Tuning a nanobody against an AraC/XylS-type helix-turn-helix protein

The starting design was a nanobody that sat with all three CDR loops against its target, an HTH AraC/XylS-type domain-containing protein from Eubacteriales. Every structure and binding outcome described here was predicted by computer, not measured. Residues are numbered sequentially along each chain, without an antibody numbering scheme.

The target sequence, possibly one domain of the protein: MENVLLLRDNASGRKYSDILLKAKSYITENYMQEDMSLNRLASHVNMSPSYFSSVFSQESGMTFVEYLTEVRMDKAKELLMCSNQKTSEIGYQVGYKDSHYFNYIFKKTQKCSPKEYRLRGKKVPEINLLQKISNI

The starting nanobody: QVQLQESGGGLVQAGGSLRLSCAASGSIISIQLMGWYRQAPGKQRELVAHSDDDGDAKYADSVKGRFTISRDNAKNTVYLQMNSLKPEDTAVYYCNAIAQLALQPPLRYWGQGTQVTVSS

Here is the predicted structure of the unmutated complex.
């Protein structure tokens, strides 16, 4: 009775964990494509979009759209710090054709504009200042 | 699908005022950006104003101080109050929204456009 339900839950958990890993790998390889979609990802893991969405949310604790946004923002922050590219070019590289939307979603998630983020990062953060002092 | 329905365009004398409205309908989870672009004959379509879902507004320099954007999030509607209109404001004004439907990433949607003509 309870053992049968527990066995099902464990088997489902391993299946869903494998699906999550496959999905995250696909997102890591394709996040920059503007047309990255739930439908493409669900097809990649051979599931319907609604079923996949439920599994992804259950196993990762966030929706596909939230996870995709996080991946794109992490890459955008890297490009802001490691290059002098225009913020519109960075938005395009991480999957946002619309620069106004890129500015919106970056500010919404990071609590500052892309421009402000770059300027803040080019100041000497406390950790970077400590590294600079120790190298003297 | 998202439909954007515009109203309030027309003919007005220079110095006059118009109020545009645009209502979004469809199976919408959220509207993240909503606003107005315009296109004059022979020119590129340009941003006039947009408002995000927190009420932050951005304006083209050519309209600052004369135009005011506002949103009614309960009605999925954006308004553009256009004061002190000039002949150079003559254009087709397009409602624009970036909206999330269902489980998909947000997409951009356009209205059909409404003509604003400012006579001298």
């Amino acid at each position: 009775m309870e053992n049968v339900l527990l066995l099902r839950d464990n088997a489902s958990g391993r299946k869903y964990s494998d699906i999550l890993l496959k999905a995250k790998s696909y997102i890591t390889e394709n996040y920059m494509q503007e047309d990255m979609s739930l439908n493409r990802l669900a097809s990649h893991v051979n599931m319907s979009p609604s079923y996949f969405s439920s599994v992804f949310s259950q196993e990762s604790g966030m929706t596909f759209v939230e996870y995709l946004t996080e991946v794109r923002m992490d890459k955008a922050k890297e490009l802001l710090m490691c290059s002098n590219q225009k913020t519109s070019e960075i938005g395009y590289q991480v999957g946002y054709k619309d620069s106004h939307y890129f500015n919106y979603i970056f500010k919404k998630t990071q609590k500052c504009s892309p421009k402000e983020y770059r300027l803040r990062g080019k100041k000497v953060p406390e950790i970077n200042l400590l590294q600079k002092i120790s190298n003297i | 699908q998202v439909q954007l329905q515009e109203s309030g365009g027309g003919l007005v004398q220079a110095g006059g005022s118009l109020r545009l409205s645009c209502a979004a309908s469809g199976s919408i989870i959220s509207i993240q950006l909503m606003g107005w672009y315009r296109q004059a004959p022979g020119k590129q379509r340009e941003l006039v104003a947009h408002s995000d879902d927190d009420g932050d507004a951005k304006y083209a320099d050519s309209v600052k101080g004369r135009f005011t954007i506002s949103r009614d999030n309960a009605k999925n509607t954006v308004y553009l109050q256009m004061n002190s209109l000039k002949p150079e404001d003559t254009a087709v004004y397009y409602c624009n929204a970036i909206a999330q439907l269902a489980l998909q990433p947000p997409l951009r949607y356009w209205g059909q456009g409404t003509q604003v003509t400012v006579s001298s």

The binder's CDR1 and CDR2, helped by framework residue L47, lay along a target helix carrying H100, Y101, Y104 and K108. CDR3 reached from the target's D98 and Y101 across to a second patch around S37, L38, N39, F64 and V65. Each round made one change to the running best and was compared with it.

Round 1 tried Q100Y in CDR3, which ranked worse. The binder's glutamine had only grazed the target's V65, and with tyrosine the complex had no reliable pose. The large ring may have been hard to accommodate.

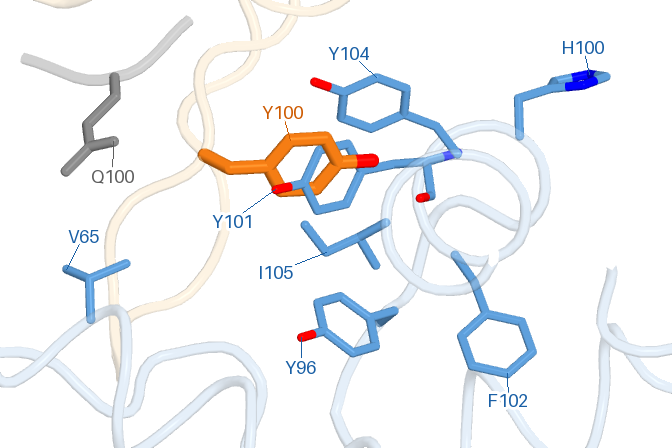
Q100Y laid onto the earlier design's pose near target V65, H100, Y101 and Y104, with the old side chain gray, the new one orange and target residues blue. Throughout, dashed lines are the polar contacts of just the one model drawn; some don't hold up in repeat predictions, and the text doesn't count them.

In round 2, R108K in CDR3 improved the modelled interface and became the running best. Lysine packed against the target's D98 and formed a salt bridge with it, just as arginine had. Both bring a positive charge to that acidic loop residue, and the contacts did not explain the preference.

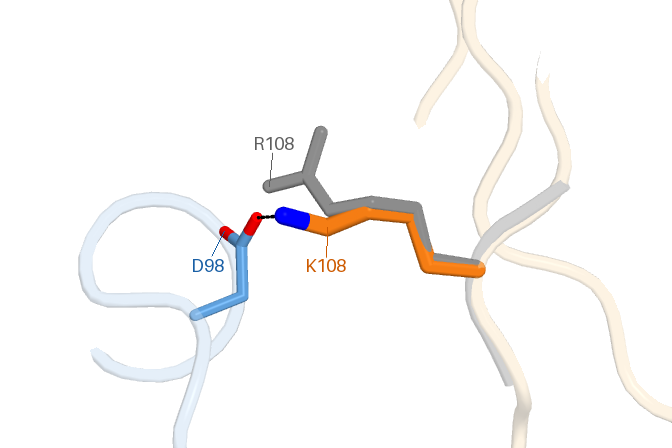
R108K beside target D98.

Round 3 brought I98L, also in CDR3, and it ranked far lower. Isoleucine had rested against the target's D98 and Y101, whereas the leucine variant could not be placed with confidence. The two side chains are the same size but branch at different carbons, so shape probably mattered.

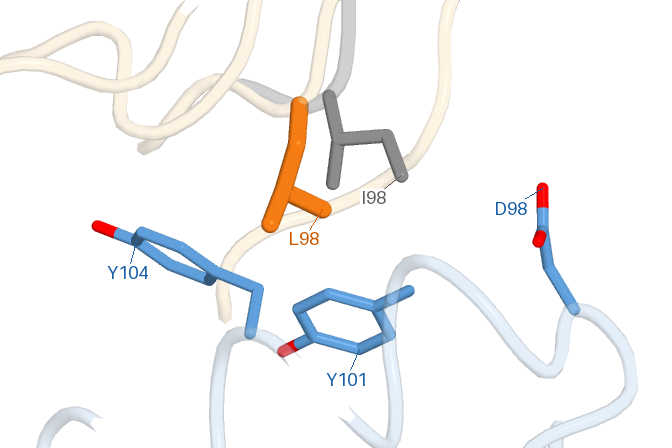
I98L with target D98, Y101 and Y104.

L103G, in round 4, was expected to reduce affinity. This CDR3 leucine had packed against the target's L38, and glycine kept no consistent contact. Removing the side chain gave up a hydrophobic pairing and may also have loosened the loop.

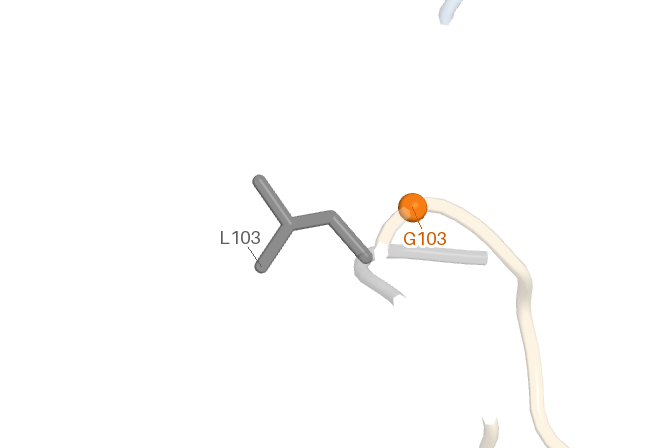
L103G, with the old binder laid onto the new pose and no target residue near enough to draw.

Round 5 moved to CDR2 with D52N, which ranked far worse. The aspartate had lain against the target's Y104, but asparagine left the docking uncertain. Since the two are nearly the same shape, the lost charge or altered hydrogen bonding may have been responsible, although D52 had formed no salt bridge with the target.

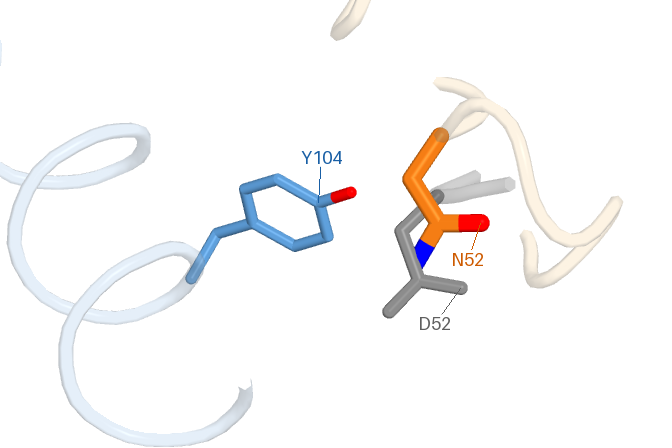
D52N next to target Y104.

With D53N in round 6, the modelled interface deteriorated sharply. The binder's D53 had packed against the target's Y104, hydrogen-bonded to it and formed a salt bridge with the target's K108. No dependable pose emerged for asparagine, whose neutral amide cannot supply that charge pairing.

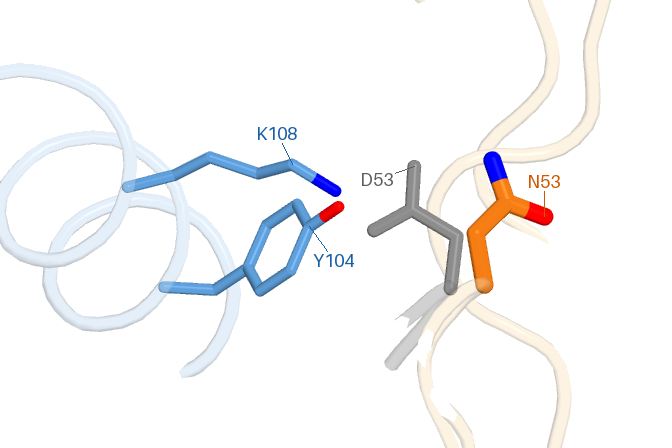
D53N with target Y104 and K108.

Round 7 tested Q104E in CDR3, and it ranked far higher. In the running best, the glutamine had only brushed the target's S37, L38, N39 and V65. Glutamate packed against S37 and L38 and hydrogen-bonded to the backbone of L38 and N39, as well as to the N39 side chain. Backbone NH groups near the start of a helix often lack partners, and a carboxylate suits them well, which probably explains the gain. The running best now carried R108K + Q104E.

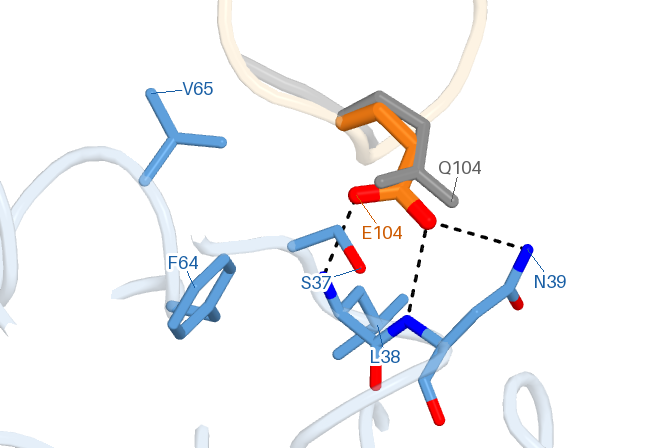
Q104E among target S37, L38, N39, F64 and V65.

At the same position, round 8's E104L was expected to reduce affinity greatly. Leucine cannot hydrogen-bond through its side chain, and it traded the glutamate's network for a glancing contact with the target's V65. The binder's neighbouring P105 also came away from F64 and V65, suggesting that the glutamate had held this stretch of loop in place.

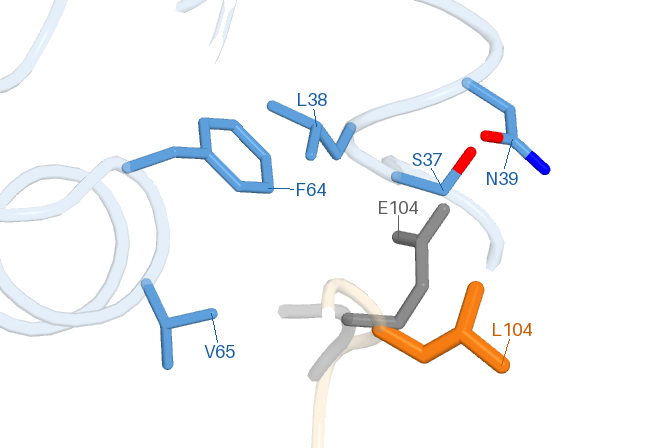
E104L among target S37, L38, N39, F64 and V65.

Round 9 repeated L103G, now with E104 next door, and it ranked far lower. Leucine's packing against the target's L38 gave way to faint contacts with L38, F64 and V65. A new salt bridge from the binder's D56 to the target's K107 did not compensate. The leucine seemed to matter with either neighbour.

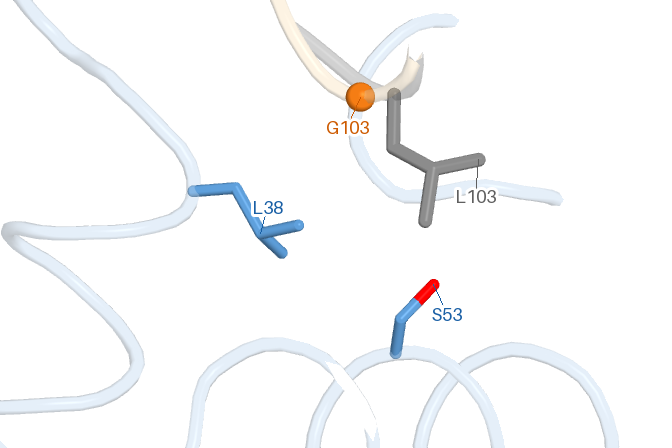
L103G near target L38 and S53.

The modelled interface deteriorated with D53P in round 10. Proline still packed against the target's Y104, but lost the hydrogen bond to it and the salt bridge to the target's K108. The binder's D54 lost its own bridge to that lysine, and Q32 switched its hydrogen bond from Y101 to Y104. Packing alone apparently could not replace the aspartate.

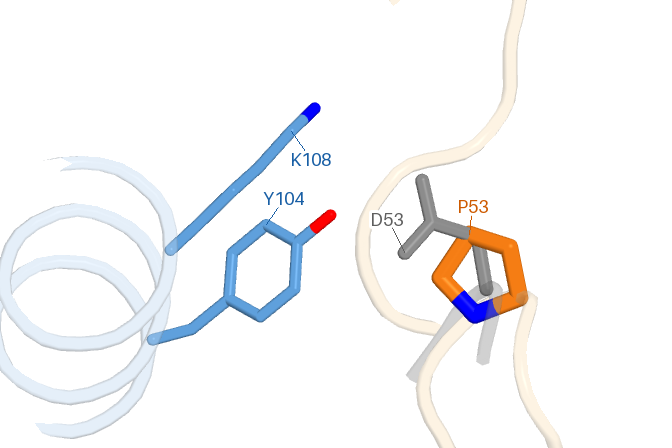
D53P with target Y104 and K108.

Round 11 reversed a CDR2 charge with K58E, which ranked about the same and was not kept. Lysine and glutamate each only skimmed the target's H100, as might be expected of a peripheral position. The bridge from binder D56 to target K107 appeared again, without evident benefit.

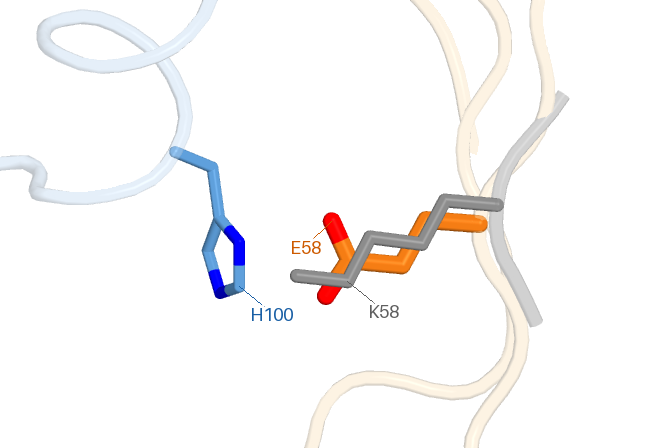
K58E near target H100.

Q32Y, in CDR1, came in round 12 and ranked far worse. Tyrosine packed against the target's Y101 and Y104 as glutamine had, but lost the hydrogen bond to Y101. Elsewhere, the binder's Q100, L103 and P105 picked up contacts with the target's V65, P49 and D35, respectively. Meanwhile, binder D53 stopped packing against Y104, and E104 lost its hold on S37 and the L38 backbone. The bulkier ring seems to have shifted the whole binder.

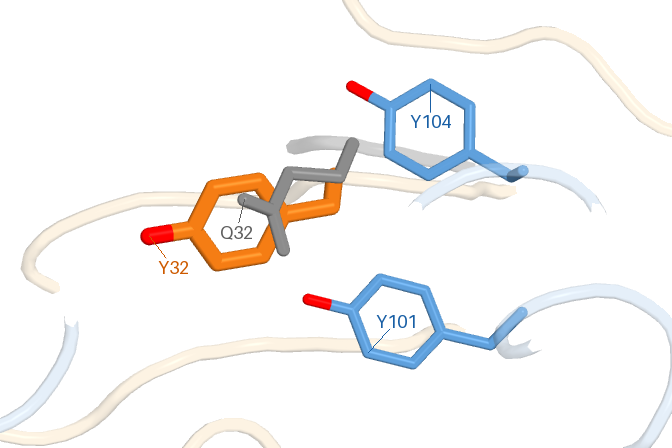
Q32Y against target Y101 and Y104.

In round 13, D56E in CDR2 left predicted affinity essentially unchanged and was set aside. The aspartate had scarcely reached the target's K107, while the longer glutamate formed a salt bridge with it. Such a pair may gain little when both partners are otherwise well solvated.

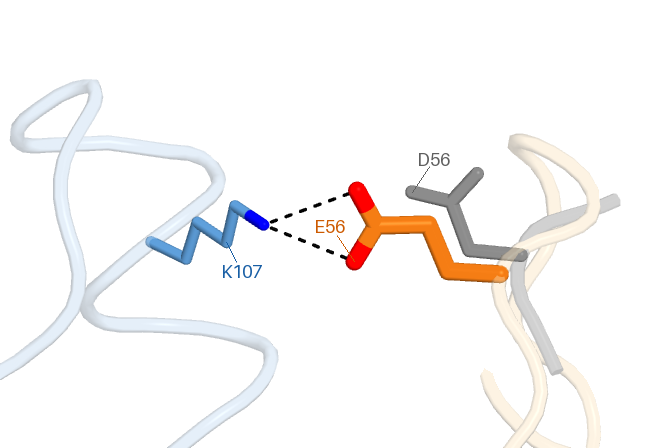
D56E beside target K107.

Round 14 shortened a CDR1 side chain with L33V, and the design ranked lower. Leucine had spanned the target's H100, Y101 and Y104, but valine reached only Y104. It was probably too short to cover this aromatic surface.

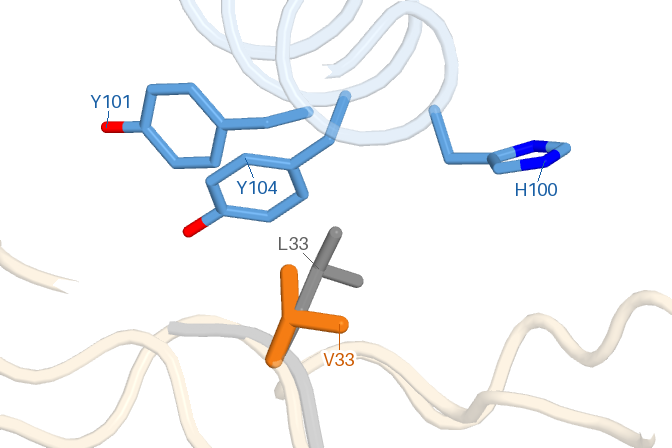
L33V with target H100, Y101 and Y104.

H50N, in round 15, made no clear difference to the ranking and was not carried forward. The CDR2 histidine had packed against the target's H100, which asparagine only just met, and binder D56 again paired with target K107. The histidine contact appeared to be dispensable.

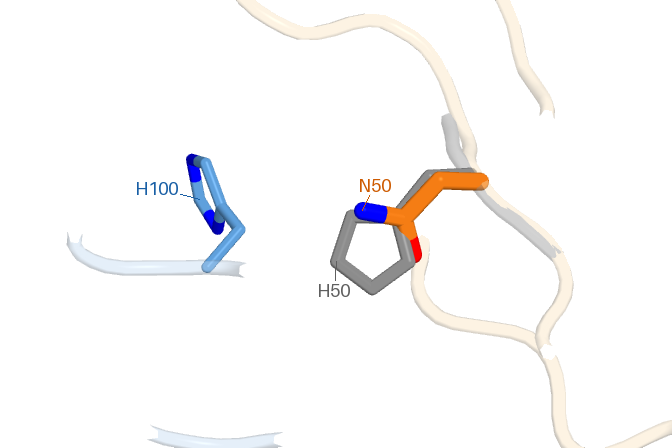
H50N next to target H100.

Round 16 tried D53G, which was expected to reduce affinity. Glycine had no lasting contact with the target, giving up the aspartate's interactions with Y104 and K108. The binder's D52 took up a salt bridge to that lysine, perhaps softening the loss. Every replacement for D53 removed its charge and ranked lower, though the contacts left it unclear why asparagine fared worst.

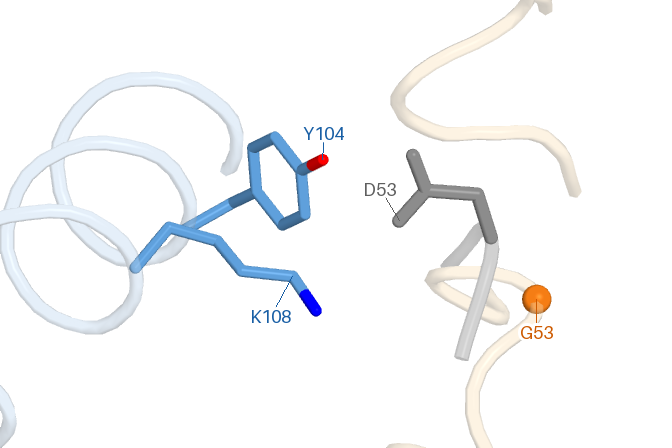
D53G with target Y104 and K108.

With L33M in round 17, the modelled interface held level, so leucine stayed. Methionine covered the same target residues, H100, Y101 and Y104, and the bridge from binder D56 to target K107 reappeared. Taken with valine, this suggested that the position needed a hydrophobic side chain with enough reach.

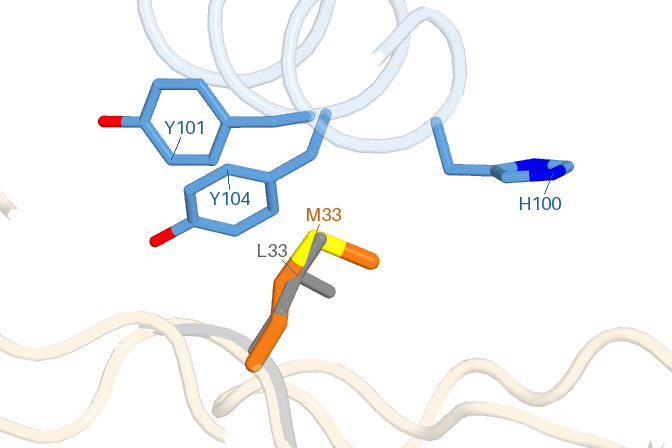
L33M with target H100, Y101 and Y104.

Round 18's D52M ranked worse. Methionine preserved the packing against the target's Y104, but the binder's L33 lost contact with Y101 and Y104, and D54 lost its salt bridge to the target's K108. Together with the asparagine result, this hinted that the small, charged aspartate helped to position its neighbours.

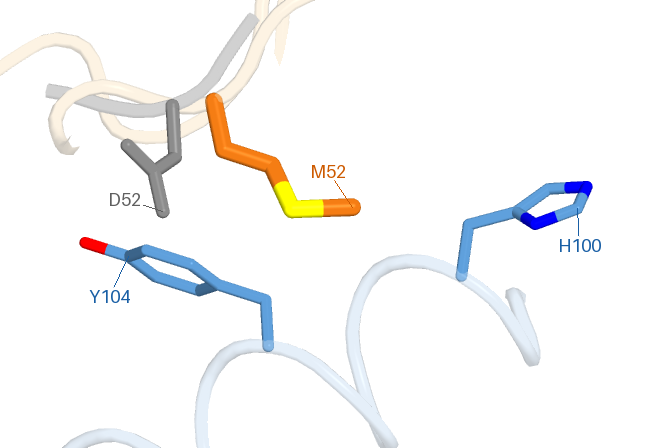
D52M near target H100 and Y104.

The best design overall was therefore R108K + Q104E. It ranked far better than the start, and its interface was predicted with moderate confidence.

The final nanobody: QVQLQESGGGLVQAGGSLRLSCAASGSIISIQLMGWYRQAPGKQRELVAHSDDDGDAKYADSVKGRFTISRDNAKNTVYLQMNSLKPEDTAVYYCNAIAQLALEPPLKYWGQGTQVTVSS

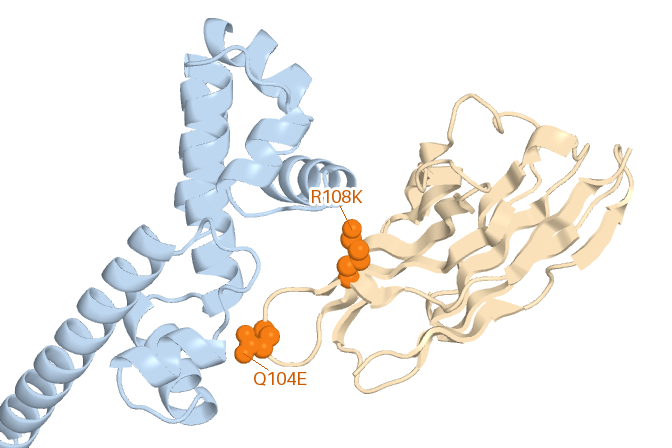
The whole final complex, with the target pale blue, the binder pale orange and the side chains that differ from the start as orange spheres.

Against this target, the predictions favored a binder that held both patches. At the target's S37, L38 and N39, they favored glutamate at binder position 104 to accept hydrogen bonds, flanked by L103 against L38 and P105 against F64 and V65. Around the target's Y101 and Y104, they favored a hydrogen-bonding glutamine at 32, leucine or methionine at 33, isoleucine at 98 and aspartate at 52. Complementary charges completed the modelled interface, with binder D53 and D54 facing the target's K108, and lysine preferred to arginine at binder position 108, opposite the target's D98.

The predictions disfavored tyrosine at binder positions 32 and 100, leucine at 98 or 104, trimming the side chains at 33 or 103, and neutral replacements at 52 or 53. The changes tried at 50, 56 and 58 made little difference, even when they added a salt bridge to the target's K107.